Scientist: How does a small helical binder hold a surface where greasy methionines and aromatic rings lie among charged side chains? That is the problem with this MarR family winged helix-turn-helix transcriptional regulator from Paenibacillus.

The target is: MKLSLTFNPQQLIQRYMSAQSTVMKQLFQQLDQSTPNMMTPEQFQTICIIYDHGTCTPTCLADTLMVGKSSVTAIVSRLAGRGLVERTRDDSDRRQVYLSLTETGQETYQQMSAKVQAIVSSYLTYFQEEEIESFISKFERLAKLMVEGSDTR

The starting 65-residue minibinder is: SEEERALMQKYKAYYQAEQARAFRLASGNVGEEERRRLEREIEALERIKDALASQMEEVERRERQ

The two are predicted to dock like this:
Amino acid sequence: MKLSLTFNPQQLIQRYMSAQSTVMKQLFQQLDQSTPNMMTPEQFQTICIIYDHGTCTPTCLADTLMVGKSSVTAIVSRLAGRGLVERTRDDSDRRQVYLSLTETGQETYQQMSAKVQAIVSSYLTYFQEEEIESFISKFERLAKLMVEGSDTR
Amino acid sequence: SEEERALMQKYKAYYQAEQARAFRLASGNVGEEERRRLEREIEALERIKDALASQMEEVERRERQ
């Protein structure tokens, strides 16, 4: 009975997808222009995820990236080959593998994070601080609601 | 190099195409036939991206000599 919206929900989803896709495409393109090291979007995202967790399992990575396990294995292998990520085995369960950033990986994260911050900051000047906070808060609330709804199904 | 940059631009196009299909699957209201089609397309895009990533590594190795 709460479907008195003036917008078609499918149209709202399409507007979100289009805007989100454009933002991410532009971010990765502008990162390429400002950094000498080439990284795929998945490599960048993986480094960020591992940094945020400190350590991460391949399962945790697959869940966060929303990609298949075979893709995670390939991404991790390529990052390990570049000396940015390392695998260690759990002392108490040797079947368990943990992923962490190497010293070079942490340096790479810091450099890329600074560039992302500079890019994003340049666009934030077009908005009031209250507008930015409202947008982020509502988006985070949506994410939380979607996770809770997934749990009740 | 220009070769690596061209390969990366191709990679990103396929990455974006894959993301759109994944989001379509997640948004719901997808019939069983469309779901199977999208899943096959995602798998194909993954293979293309993997091949491009390998090509970029080969270019980097060749240029490092």
């Amino acid at each position: 009975m709460k479907l008195s919206l003036t917008f078609n929900p499918q149209q709202l989803i399409q507007r979100y997808m289009s805007a989100q896709s454009t933002v991410m495409k532009q971010l990765f393109q502008q990162l390429d222009q400002s950094t000498p090291n080439m990284m795929t979007p998945e490599q960048f995202q993986t480094i960020c995820i591992i940094y945020d967790h400190g350590t991460c399992t391949p399962t945790c990575l697959a869940d966060t990236l929303m990609v298949g396990k075979s893709s995670v294995t390939a991404i991790v292998s390529r990052l390990a080959g570049r000396g940015l990520v390392e695998r260690t085995r759990d002392d108490s369960d040797r079947r368990q593998v943990y992923l962490s950033l190497t010293e070079t990986g942490q340096e790479t994260y810091q450099q890329m994070s600074a560039k992302v911050q500079a890019i994003v900051s340049s666009y934030l000047t077009y908005f009031q601080e209250e507008e930015i906070e409202s947008f982020i808060s509502k988006f985070e609330r949506l994410a939380k609601l979607m996770v809770e709804g997934s749990d009740t199904r | 190099s220009e070769e690596e940059r061209a390969l990366m631009q191709k990679y990103k196009a396929y990455y974006q195409a894959e993301q759109a299909r994944a989001f379509r699957l997640a948004s719901g209201n997808v019939g069983e036939e469309e779901r199977r089609r999208l899943e096959r397309e995602i798998e194909a895009l993954e293979r293309i991206k993997d091949a491009l990533a390998s090509q970029m590594e080969e270019v980097e190795r060749r240029e490092r000599q």

Colleague: It has to cover the nonpolar patches while giving nearby charges suitable partners. All structures and binding outcomes here are computed predictions, and none has been measured. Each trial is compared with the baseline, the best design up to that point.

Scientist: The first trial makes K12→E in the binder's first helix and D50→N in its second. What do those residues touch?

Colleague: K12 contacts target F28 and P41 and pairs with D32, while D50 pairs with target R78. The variant scores below the starting design. E12 puts a negative charge near D32, and neutral N50 gives up its salt bridge. Either could explain the drop.

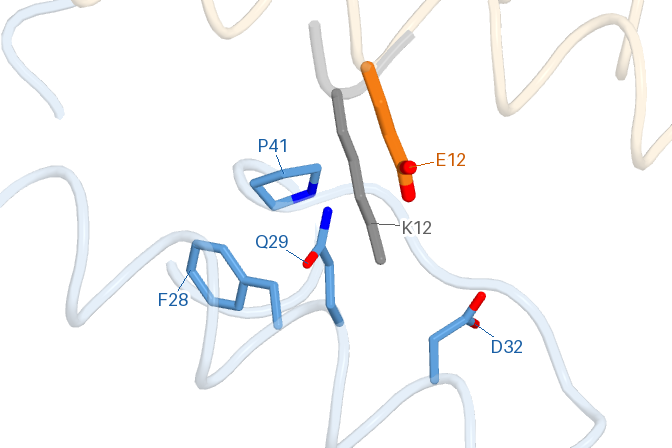
K12→E beside target F28, Q29, D32 and P41, with the old side chain gray, the new one orange and target residues blue. The close-ups each come from a single predicted structure, whose polar contacts are dashed; only those that persist from model to model count as bonds in the text.

Scientist: What about K12→Y with Q19→R?

Colleague: K12 has those same partners, and Q19 has no lasting contact. Computed binding goes up, making this the baseline. Y12 lies against target F28, Q29 and P41 and hydrogen-bonds to D32 and the F28 backbone. R19 reaches the backbone of target L65 and M66. A ring with a polar tip plausibly suits the mixed patch, though R19 may contribute too.

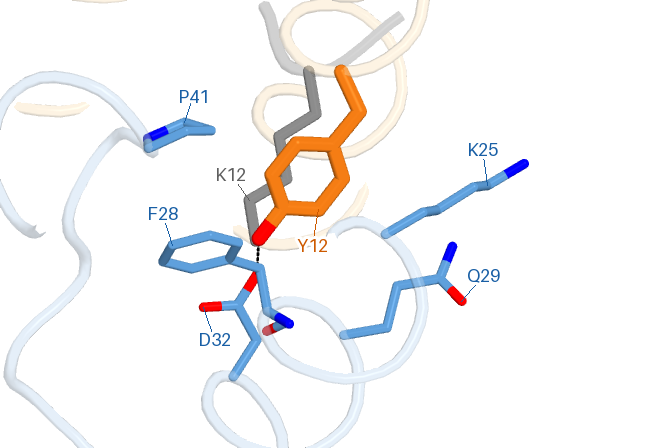
K12→Y with target K25, F28, Q29, D32 and P41.

Scientist: And E4→L with E18→H, both in the first helix?

Colleague: E4 rests on target M38, and E18 has no regular partner. The variant is more likely to bind, by the model, so both substitutions stay. L4 still meets M38 and H18 touches target V67, although R19 loses its hydrogen bonds. Removing charges beside nonpolar residues probably helps.

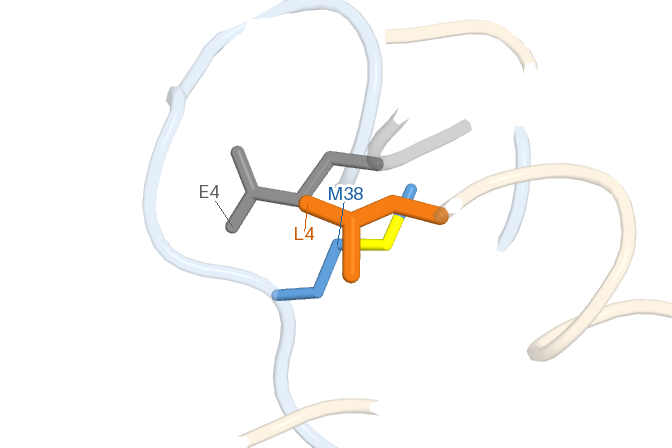
E4→L beside target M38.

Scientist: How do R5→W and M8→F fare?

Colleague: Both original residues touch target M38, and M8 also touches T40. This trial scores below the baseline. W5 reaches target Q29 and M38, while F8 meets F28, M38 and P41. The rings find partners, so the contacts alone don't explain the decline.

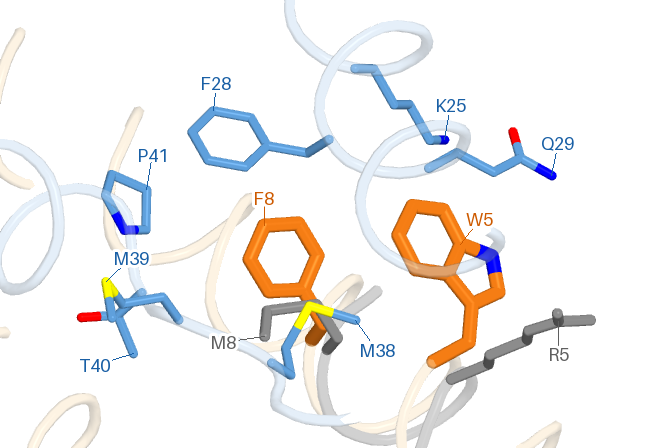
M8→F and R5→W with target F28, Q29, M38, T40 and P41.

Scientist: What happens with L4→S and M56→E?

Colleague: L4 covers target M38, while M56, in the second helix, only grazes T40. Computed binding goes down sharply, and the model cannot place the binder reliably. Both substitutions turn a greasy side chain polar, which may weaken this edge of the interface.

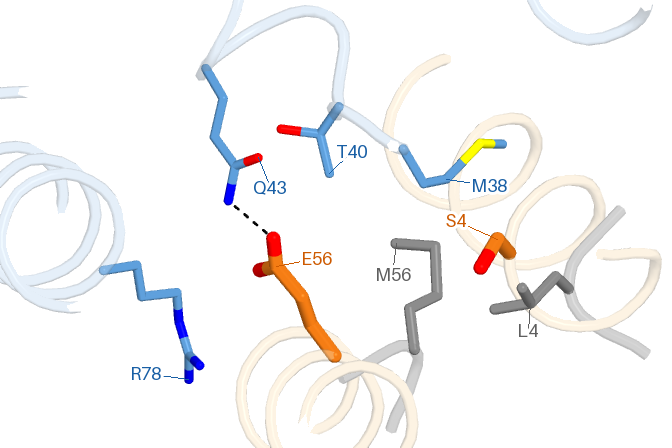
M56→E and L4→S with target M38, T40, Q43 and R78.

Scientist: And near the binder's C-terminus, E60→Y with R64→E?

Colleague: E60 brushes target P36, N37 and M38, and R64 makes no stable contact. The variant is less likely to bind, by the model. Y60 settles against M38 and E64 stays free, which offers no clear reason for the loss.

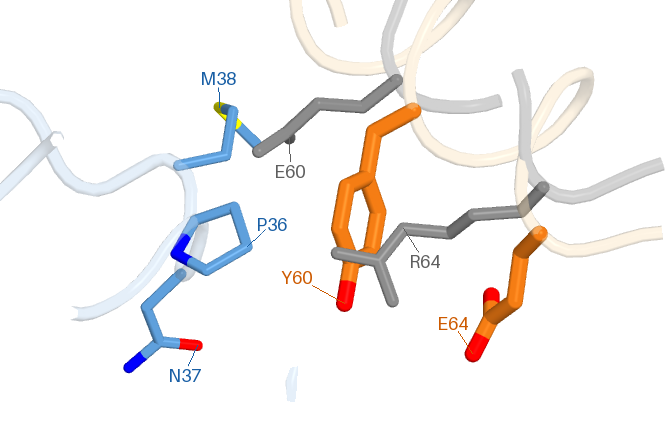
E60→Y and R64→E with target P36, N37 and M38.

Scientist: What does R19→T with S54→K do?

Colleague: R19 currently lacks a steady partner, and S54 hydrogen-bonds to target R78. The pair scores below the baseline. T19 just skims target M17 and Q20, and K54 hardly meets R78. Trading a hydrogen bond for a positive charge near an arginine is a likely cost.

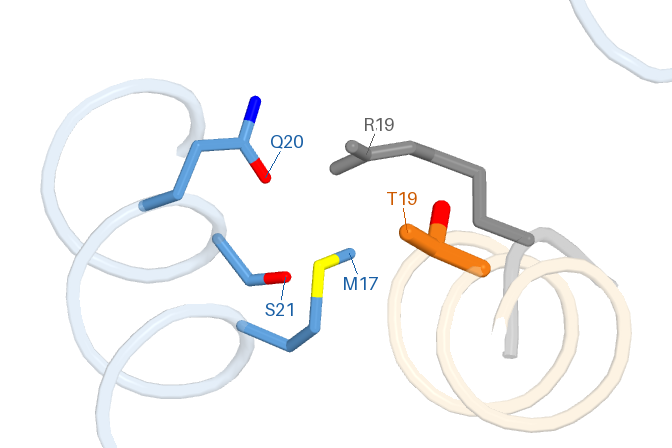
R19→T near target M17, Q20 and S21.

Scientist: Suppose we combine Q9→T, Y11→H and D50→R.

Colleague: Q9 lightly touches target Q29. Y11 spans target T40, P41 and E42, hydrogen-bonding to E42, and D50 pairs with R78. Computed binding goes down steeply. T9 makes no lasting contact, H11 keeps only T40, and R50 meets target S70, S71 and A74 instead. Binder A53 and S54 also lose R78. Two polar anchors are disrupted together, probably explaining the size of the fall.

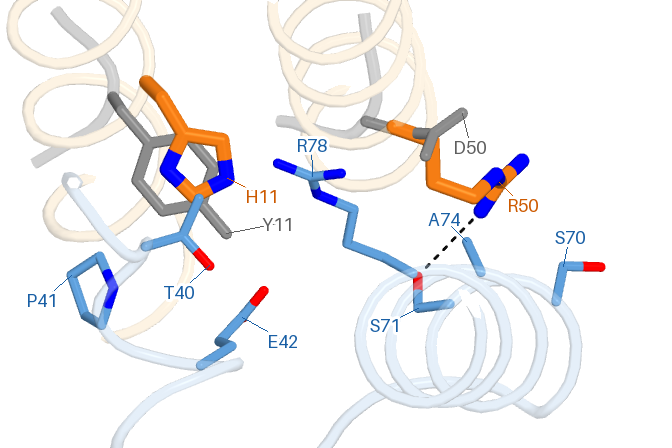
Y11→H and D50→R with target T40, P41, E42, S71 and R78.

Scientist: How about M8→H, Y12→F and E46→L?

Colleague: M8 touches target M38 and T40. In this baseline, Y12 lies against target K25, F28 and P41 and bonds to the K25 backbone. E46, in the second helix, touches target V67 and bonds to S71 and the G68 backbone. The variant scores far below the baseline. H8 contacts target M38 and M39, F12 retains packing without the hydrogen bond, and L46 loses its partners. The missing hydroxyl and carboxylate may both matter.

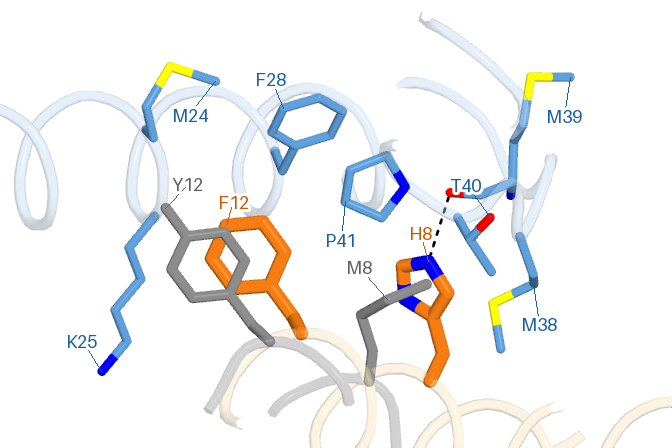
Y12→F and M8→H with target K25, F28, M38, M39 and P41.

Scientist: What about M8→A, K49→V and R64→Q?

Colleague: M8 sits against target M38 and T40, K49 forms a salt bridge with target E42, and R64 is free. This design is much less likely to bind, by the model, and has no dependable bound arrangement. The shorter side chains presumably sacrifice both methionine packing and the charge pair.

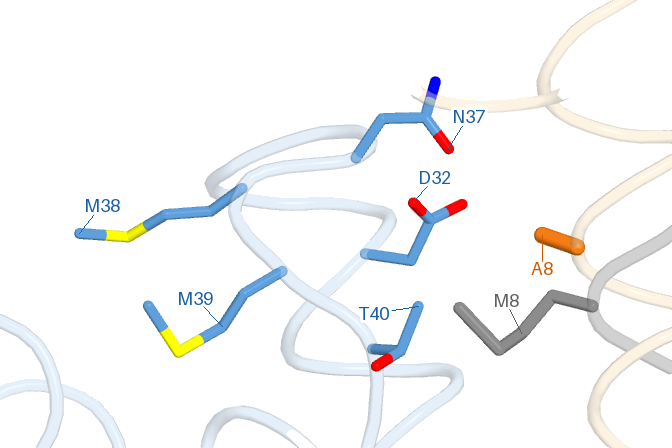
M8→A beside target M38, M39 and T40.

Scientist: And Y15→K with A53→W?

Colleague: Y15 lies over target P41 and E42 and hydrogen-bonds to Q45, while A53 sits against target R78. Computed binding goes down a long way, leaving the binder's position uncertain. Lysine may be a poor substitute for the ring, or tryptophan may crowd R78.

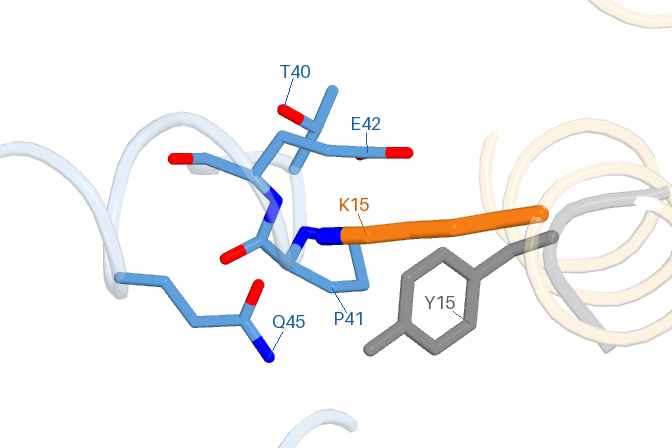
Y15→K, overlaid on the earlier design's pose, with target T40, P41, E42 and Q45.

Scientist: What comes of two tyrosines, L4→Y and A22→Y?

Colleague: L4 contacts target M38, and A22 contacts target M66. The result scores well below the baseline. Both tyrosines keep those partners, and Y4 adds a hydrogen bond to the M38 backbone. The contacts don't account for so large a fall.

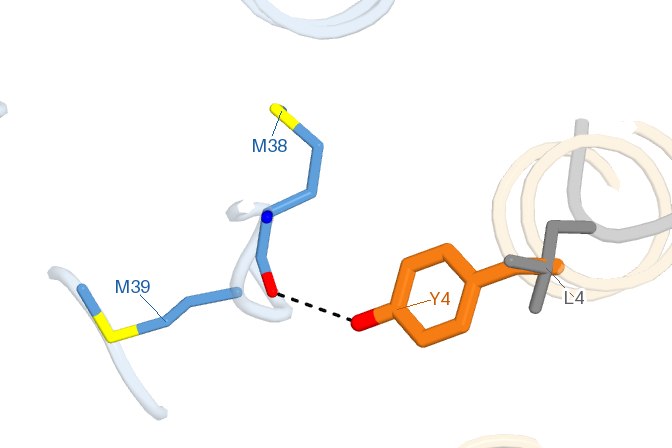
L4→Y with target M38 and M39.

Scientist: And two lysines, R5→K and M8→K?

Colleague: Both original residues lean on target M38, with M8 reaching T40 too. Computed binding goes down. K5 loses contact, while K8 touches M38 and pairs with target D32. That salt bridge apparently doesn't repay the lost packing.

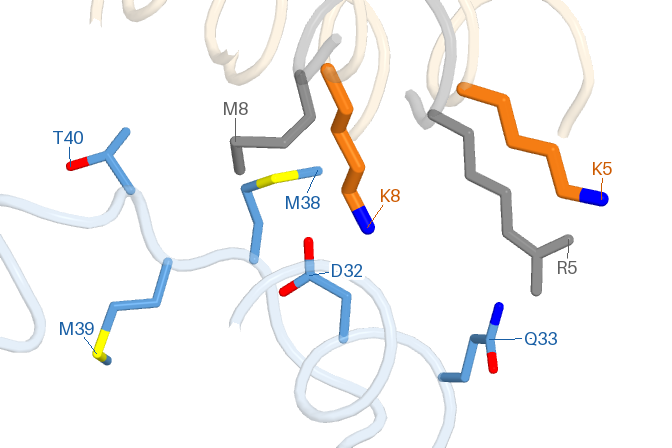
M8→K and R5→K with target D32, M38 and T40.

Scientist: How does Y11→M with R19→Q compare?

Colleague: Y11 covers target T40, P41 and E42, bonding to the last, and R19 has no persistent partner. The variant is less likely to bind, by the model. M11 retains only T40, Q19 skims target L65 and M66, and binder H18 loses V67. Like histidine, methionine seems unable to replace tyrosine's broad face and hydroxyl.

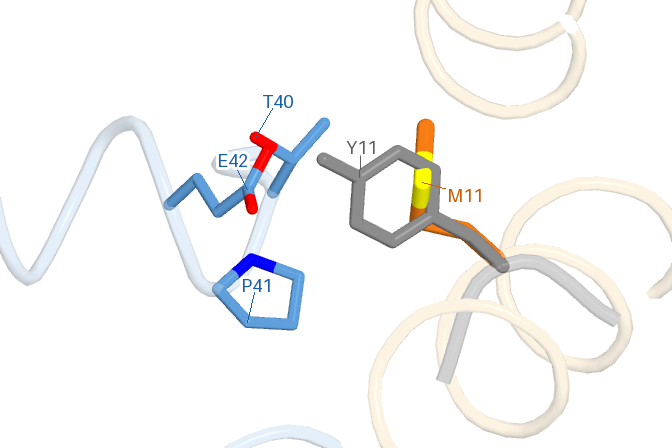
Y11→M with target T40, P41 and E42.

Scientist: What about Q16→F, A26→R and R64→A?

Colleague: Q16 hydrogen-bonds to target S21, and neither A26 nor R64 has a regular contact. This trial scores above the baseline and replaces it. F16 lies against target M24 and K25. R26 touches target M66 and engages D63 through a salt bridge and a backbone hydrogen bond. A64 remains free. The added packing and charge pair probably help, though their shares are unknown.

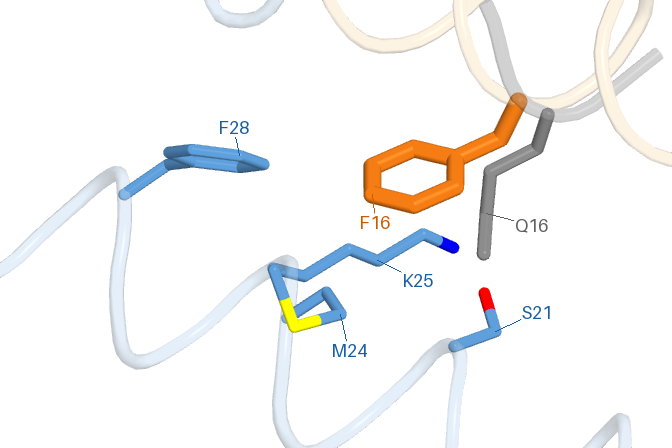
Q16→F with target S21, M24, K25 and F28.

Scientist: And M8→Q, Y15→L and E46→D?

Colleague: M8 touches target M38, Y15 engages target P41, E42 and Q45, and E46 meets target V67, G68 and S71. Computed binding goes down heavily, and no trustworthy complex emerges. Glutamine is more polar, leucine lacks the hydroxyl, and aspartate has less reach, so any of them could be responsible.

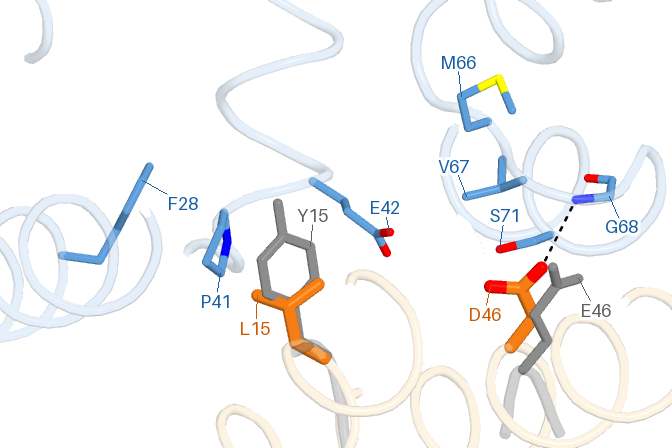
E46→D and Y15→L with target P41, E42, V67, G68 and S71.

Scientist: Which design comes out best overall?

Colleague: The one carrying E4→L, K12→Y, Q16→F, E18→H, Q19→R, A26→R and R64→A. It scores far above the start, with a confidently predicted interface.

Its sequence is: SEELRALMQKYYAYYFAHRARAFRLRSGNVGEEERRRLEREIEALERIKDALASQMEEVERREAQ

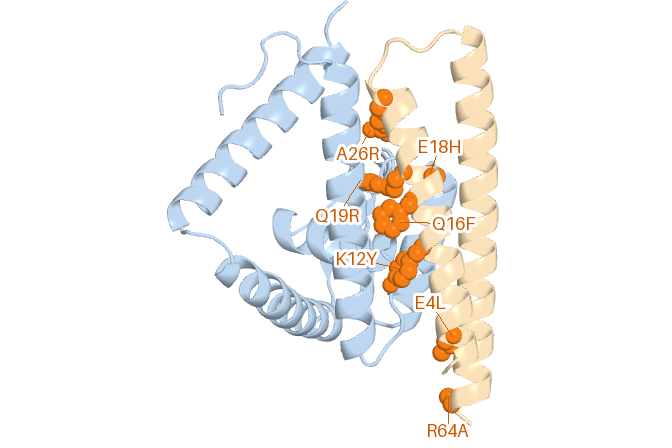
The final complex, with the target pale blue, the binder pale orange and side chains that differ from the start as orange spheres.

Scientist: So what does this target want from a binder?

Colleague: On the first helix, the predictions favor nonpolar L4 and M8 against target M38, and tyrosines at 11, 12 and 15 that surround target P41 while hydrogen-bonding to E42, the F28 backbone and Q45. Further along, they favor F16 against target M24 and K25, small A22 beside target M66, and R26 paired with target D63.

The second helix is mainly polar in its preferences. E46 reaches target G68 and S71, K49 pairs with target E42, and D50, A53, S54 and E57 gather around target R78.

The predictions disfavor like charges near target D32 or R78, replacing the tyrosines or M8, and shortening E46 or K49. Extra aromatic bulk at binder positions 4, 5, 8, 22, 53 and 60 also appears only in lower-scoring designs. Because every trial changes several residues, these preferences for individual positions remain inferences.